# Nanobody variants against an Entamoeba nucleoplasmin-like protein

Our target was a nucleoplasmin-like domain-containing protein from Entamoeba.

Target sequence: MEVENYFEIVPAGNMATVQIVEGFALDFFNIALQPSEDQSNSVKVFMVKDEKPILLCILDEKAGMYQIKTNIEIETGSRVIFQVIGKGTVTFSGITYKTNFDDGACSCEECGMEEADSGEEEISNE

Starting nanobody, numbered sequentially: QLQLQESGPGLVKPSETLSLTCTVSGGSISSYDYWWGWIRQPPGKGLEWIGHINYEGNAFYEPSLENRVTISVDTSKNQFSLKLSSVTAADTAVYYCARYDLIEPKDHRGQGTLVTVSS

A model of the two together, with the target as the first chain:
């Protein structure tokens, strides 16, 4: 089995750098705000991709917003940074898994046969 | 209408501090909707994120640069700045300042300024 649970816990004012080793991928599917005693936690959660911050969500205890479902996929060999501002601590939940499985180059739908210059060279497979 | 203009020395000696200022006109730096950032493009490479700051002073930096970089905001001058210490030739790049909008998907970026690190 190649799937393992993965978590990042990020207090507001901090960030998490997620670097995926080549051959593996990581998917995040939940972001949750830890509750507080006075119900005053409120955070904005960002992802930095391609040099710019992208707002992922706002979680706010007074509004009853404690979590959000996500579908954040991080490609093999890549890096992403999560940033949290406000008050409280956030947990990112997901899985890491191996990506070098090839489920049959010929079993996929339309094998993309590359059409190189047909007058000159044979193109292997599809 | 919004304009971002980088200013600062174009030549910096190794081991010194690179210092740039971004002047914002046509808009206010003091808005909760925005992040103010620095990015750079080394010769022949893609864009690299340096860091960004909001008006409240929440600053985040590229981890590999964290020990050498400071981004500051001066709301009275409608400016924000970059200091990058202990520079080497690897820090030679075109440096851009930028505004990132939390609501709209468009960015505003300055025209860029080349900084060369050379003896």
């Amino acid at each position: 089995m190649e799937v393992e649970n993965y978590f990042e816990i990020v207090p507001a004012g901090n960030m998490a750098t997620v670097q995926i080793v080549e051959g593996f991928a990581l998917d995040f599917f939940n972001i949750a705000l830890q509750p507080s005693e006075d119900q005053s936690n409120s955070v904005k959660v960002f992802m930095v991709k391609d040099e710019k911050p992208i707002l992922l969500c706002i979680l706010d205890e007074k509004a009853g917003m404690y979590q959000i479902k996500t579908n954040i996929e991080i490609e093999t060999g890549s890096r992403v940074i999560f940033q949290v501002i406000g008050k409280g601590t956030v947990t990112f939940s997901g899985i890491t898994y191996k990506t070098n499985f090839d489920d049959g180059a010929c079993s996929c739908e339309e094998c993309g046969m590359e059409e190189a210059d047909s007058g000159e060279e044979e193109i292997s497979n599809e | 209408q919004l304009q971002l203009q980088e200013s600062g020395p174009g030549l910096v000696k190794p081991s010194e501090t690179l210092s740039l200022t971004c002047t914002v006109s046509g808009g206010s730096i003091s808005s909760y909707d925005y992040w103010w950032g620095w990015i750079r493009q080394p010769p022949g490479k893609g864009l690299e994120w340096i860091g960004h700051i909001n008006y409240e002073g929440n600053a985040f930096y590229e981890p590999s640069l964290e020990n050498r970089v400071t981004i500051s905001v001066d709301t009275s001058k409608n400016q924000f700045s970059l200091k990058l210490s202990s520079v080497t030739a690897a820090d030679t790049a075109v440096y851009y300042c930028a505004r990132y909008d939390l609501i709209e998907p468009k960015d505003h970026r300055g025209q860029g300024t080349l900084v060369t690190v050379s003896s």

Nothing here was measured: the structures and binding effects were all predicted by computation.

## H52L + F60T

Let's begin in the binder's CDR2. H52 lay against target P53 and hydrogen-bonded to Q83, while F60 covered the target's G13, N14, M15, Q83 and I85. Here's my read on H52L + F60T: probably a large loss in affinity relative to the start.

This design could not be placed reliably on the target. Leucine's side chain cannot hydrogen-bond, and threonine covers much less surface than a phenyl ring, so either mutation could have been responsible. The starting nanobody remained the current lead.

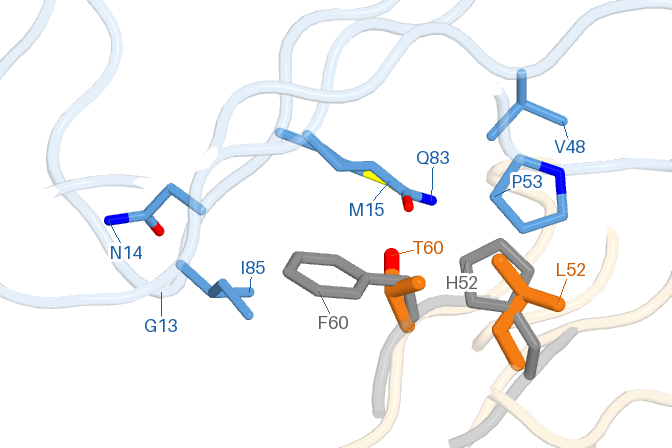
H52L + F60T laid onto the starting pose, with old side chains gray, new ones orange and target residues, including M15, P53, Q83 and I85, blue. In every panel, a dashed line is a polar contact in that particular model; the text follows the consensus of the predictions, so the two can differ.

## L102M

Over in CDR3, L102 rested on the ring of target F46. Were L102M adopted, the prediction said, the target would be held more weakly.

No dependable pose emerged. Both residues are hydrophobic, so I suspect that compact, branched leucine fitted the ring better than flexible methionine. The lead kept L102.

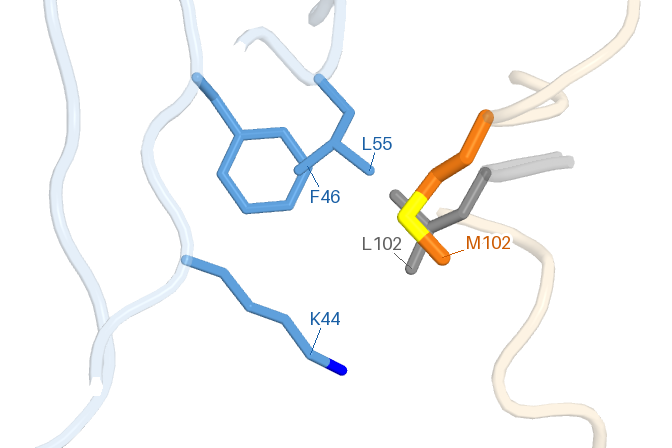
L102M with target K44, F46 and L55.

## Y61M

Back in CDR2, Y61 only grazed target M15. For Y61M, predicted binding to the target was higher.

Methionine also just brushed M15, so the contacts did not explain the gain. This design became the current lead, and M61 was carried forward.

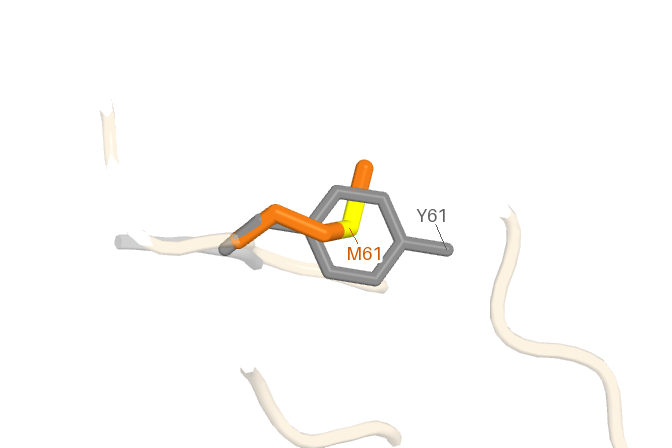
Y61M, with no target residue near enough to be drawn.

## N58I

Nearby, the binder's N58 leaned against target I85. My read on N58I: probably a large loss in affinity compared with the current lead.

There was no trustworthy pose to inspect. Pairing two isoleucines sounds attractive, but asparagine is polar and tolerates backbone shapes that isoleucine disfavors, and CDR2 may have depended on either property. N58 stayed.

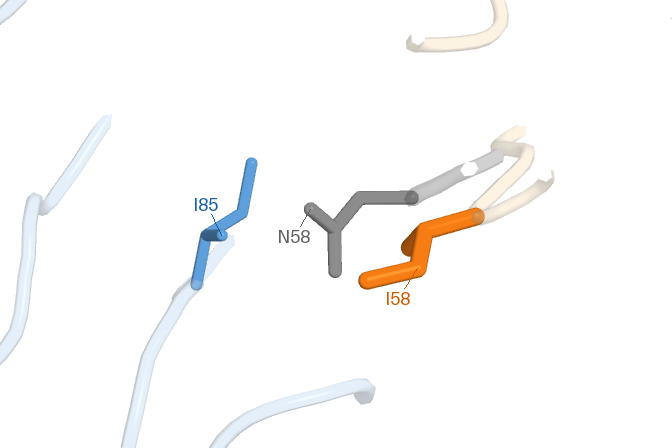
N58I beside target I85.

## Y100F + D107E

In the lead's CDR3, Y100 lay against target K52 and P53, while D107 touched K52 and formed a salt bridge with it. With Y100F + D107E adopted, the target was expected to be held far more weakly.

The binding geometry became uncertain, and the pair was dropped. These look like gentle mutations, one removing a hydroxyl and the other lengthening an acid by a carbon. The fit around K52 may have been exacting, although I can't say which change mattered.

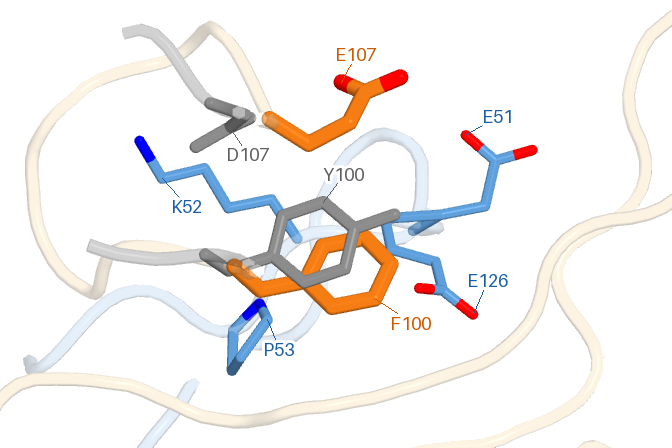
Y100F + D107E overlaid on the lead's pose, with target E51, K52, P53 and E126.

## M61I + Y100R

The binder's M61 scarcely reached target M15, whereas its Y100 sat against target K52 and P53. For M61I + Y100R, computed binding was much lower.

No convincing arrangement came out, and the lead stood. Arginine would replace an aromatic ring with a positive charge beside a target lysine, which is a plausible penalty. But position 61 had already mattered despite minimal contact, so isoleucine could have contributed too.

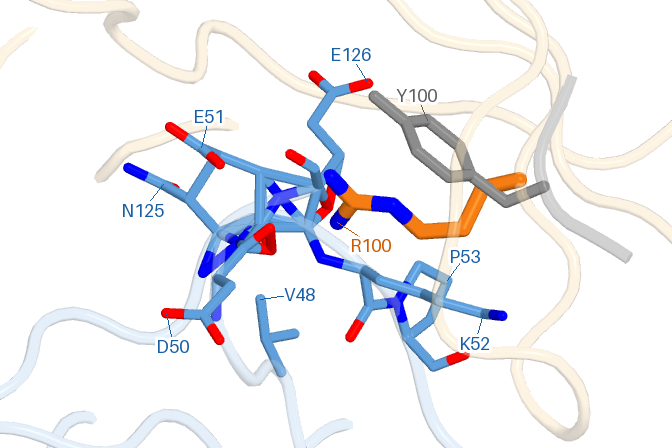
Y100R overlaid on the lead's pose, with target residues including D50, E51, K52 and P53.

## F60L

Recall that the binder's F60 spread across target G13, N14, M15, Q83 and I85. Here's how I read F60L: probably a steep fall in affinity.

The design found no reliable placement and was set aside. This time the mutation stood alone, and it preserved hydrophobic character. I infer that this stretch of target strands suited a broad, flat ring that leucine could not mimic.

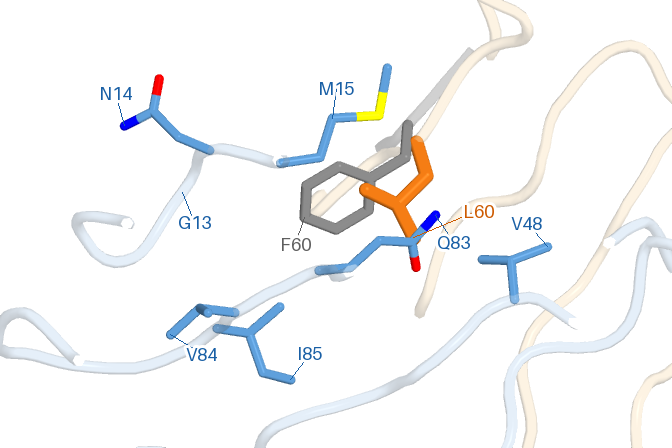
F60L superimposed on the lead's pose, with target residues including G13, N14, M15, Q83 and I85.

## F60Y + P105L

Here F60, on that same patch, changed along with CDR3's P105, whose backbone hydrogen-bonded to target K52. Had F60Y + P105L been adopted, the modelled hold on the target would have been far weaker.

The new contacts could not be established. Tyrosine's hydroxyl may have been hard to accommodate, or losing proline's rigidity may have loosened CDR3. Neither mutation was tested alone, and neither was kept.

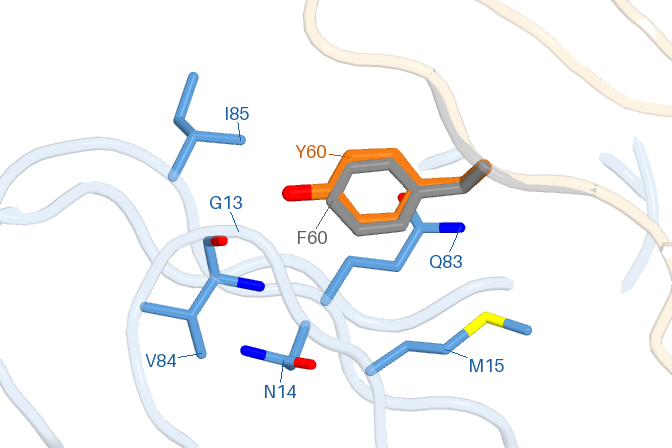
F60Y superimposed on the lead's pose, with target G13, N14, M15, Q83, V84 and I85.

## W35I

Now to CDR1, where W35 nestled against target F46, P53 and I85. For W35I, predicted binding was sharply lower.

The complex was too uncertain to interpret. Tryptophan's large ring system can span several hydrophobic neighbors, and isoleucine was probably too small to do that job. The lead retained W35.

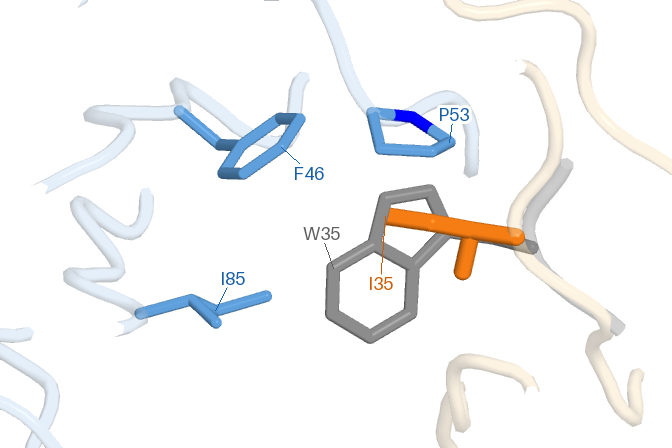
W35I with target F46, P53 and I85.

## L102D + D107L

In CDR3, L102 met target F46, and D107 paired with the charge of target K52. My take on L102D + D107L: probably a major loss in affinity.

Without a credible pose, I can only reason from chemistry. The swap would put a charge against a hydrophobic ring and take away a lysine's salt-bridge partner. Either could have been costly, and the lead was unchanged.

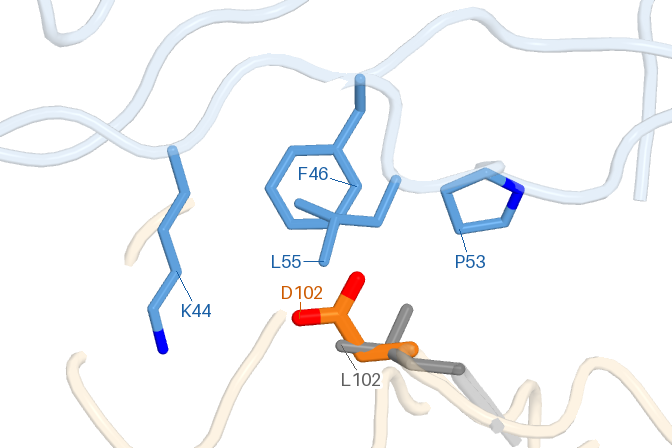
L102D placed on the lead's pose, with target K44, F46, P53 and L55.

## N58M

This design returned to N58, the binder residue resting on target I85. If N58M were adopted, the target was predicted to be held much more weakly.

Again the placement was unresolved, and N58 stayed. Since methionine is unbranched, branching alone could not account for both this result and N58I. Asparagine's small size, polarity or backbone preferences seemed likelier explanations.

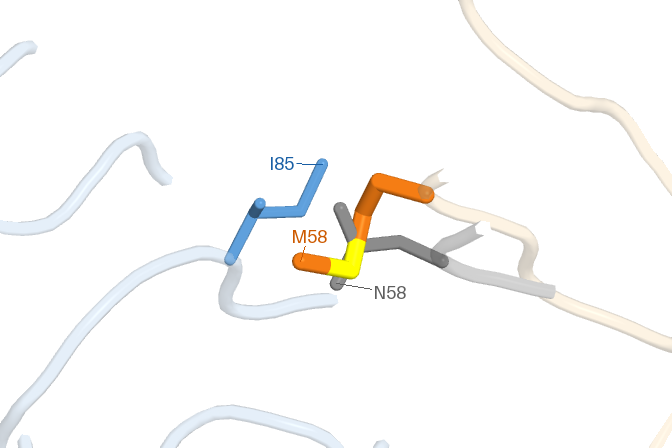
N58M beside target I85.

## N58V + D107E

This pair involved N58's contact with target I85 and D107's salt bridge to target K52. For N58V + D107E, modelled binding was far lower.

No pose was firm enough to read, and both mutations were discarded. Valine fitted the pattern of hydrophobic replacements faring poorly at 58. However, D107E had also appeared in an unfavorable pair, so I couldn't divide the blame.

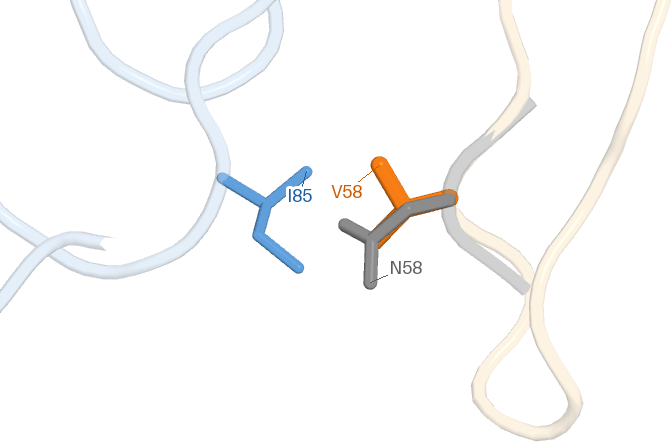
N58V placed on the lead's pose, beside target I85.

## Y32E + I103T

Neither Y32 in CDR1 nor I103 in CDR3 made a consistent contact with the target. Here's my read on Y32E + I103T: probably a large gain in affinity.

E32 formed a salt bridge with target K44, while T103 still had no regular partner. The new charge pair is the natural explanation, but the mutations arrived together, and threonine might have helped indirectly. Both joined M61 in the new current lead.

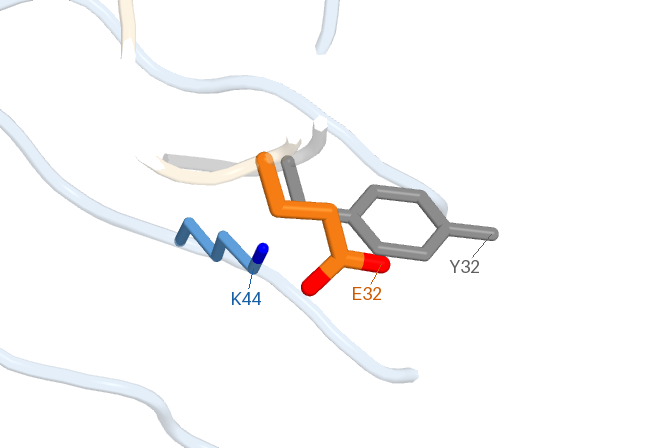
Y32E with target K44.

## E32D + D101G

In this lead, E32 paired with target K44, and the backbone of CDR3's D101 hydrogen-bonded to target K52. Were E32D + D101G adopted, the predicted grip on the target would be far weaker.

D32 hardly reached K44, and G101 only skimmed K52. The binder's E104 also lost its backbone hydrogen bond to K52. Aspartate may have been too short for the salt bridge, glycine may have unsettled CDR3, or both. The lead stayed as it was.

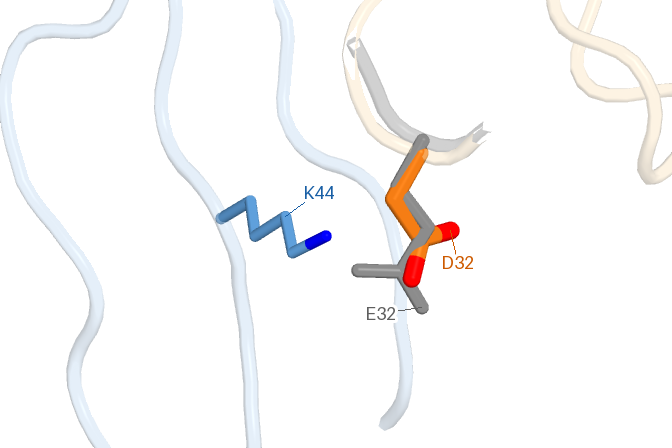
E32D with target K44.

## D101G

Here E32 stayed, and only D101, with its backbone hydrogen bond to target K52, changed. For D101G, computed binding was much lower than for the current lead.

G101 again made only glancing contact with K52, and it was not kept. So this mutation was sufficient for a large predicted loss, which left the cost of E32D unknown. Glycine can make the same backbone bonds, so I infer that its flexibility let the loop drift.

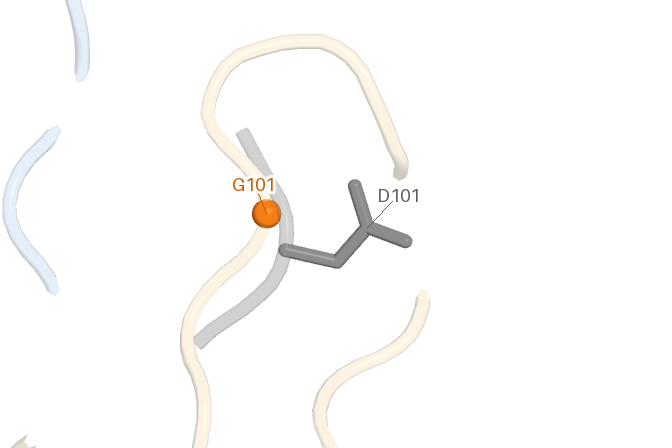
D101G, with no target residue near enough to be drawn.

## Y32E + Y61M + I103T

The best design overall carried Y32E + Y61M + I103T. Its predicted binding was far better than the start's, although confidence in the modelled interface was only moderate.

Its sequence: QLQLQESGPGLVKPSETLSLTCTVSGGSISSEDYWWGWIRQPPGKGLEWIGHINYEGNAFMEPSLENRVTISVDTSKNQFSLKLSSVTAADTAVYYCARYDLTEPKDHRGQGTLVTVSS

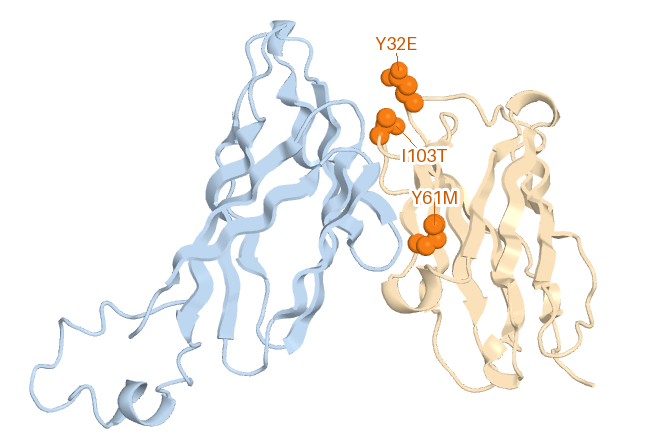
The whole final complex, with the target pale blue, the binder pale orange and the side chains of Y32E + Y61M + I103T as orange spheres.

So what did this target want from a binder? The predictions favored broad aromatic rings on its strands: binder W35 against target F46, P53 and I85, and binder F60 across target G13 to M15, Q83 and I85. They preferred leucine at binder position 102, beside target F46, and asparagine at 58, beside target I85. Methionine beat tyrosine at 61, for no evident structural reason.

The favored design also met the target's positive charges with acids, pairing binder E32, D107 and E62 with target K44, K52 and R79, respectively. CDR3 further engaged K52 through the ring of Y100 and the backbones of D101 and E104, while the binder's H52 hydrogen-bonded to target Q83 and the backbone of E51. Of these binder positions, only 101 was tested alone.

On these predictions, I'd avoid shrinking the aromatic side chains at 35 and 60, making 58 hydrophobic or putting glycine at 101, and I'd be wary of even conservative swaps around the target's K52.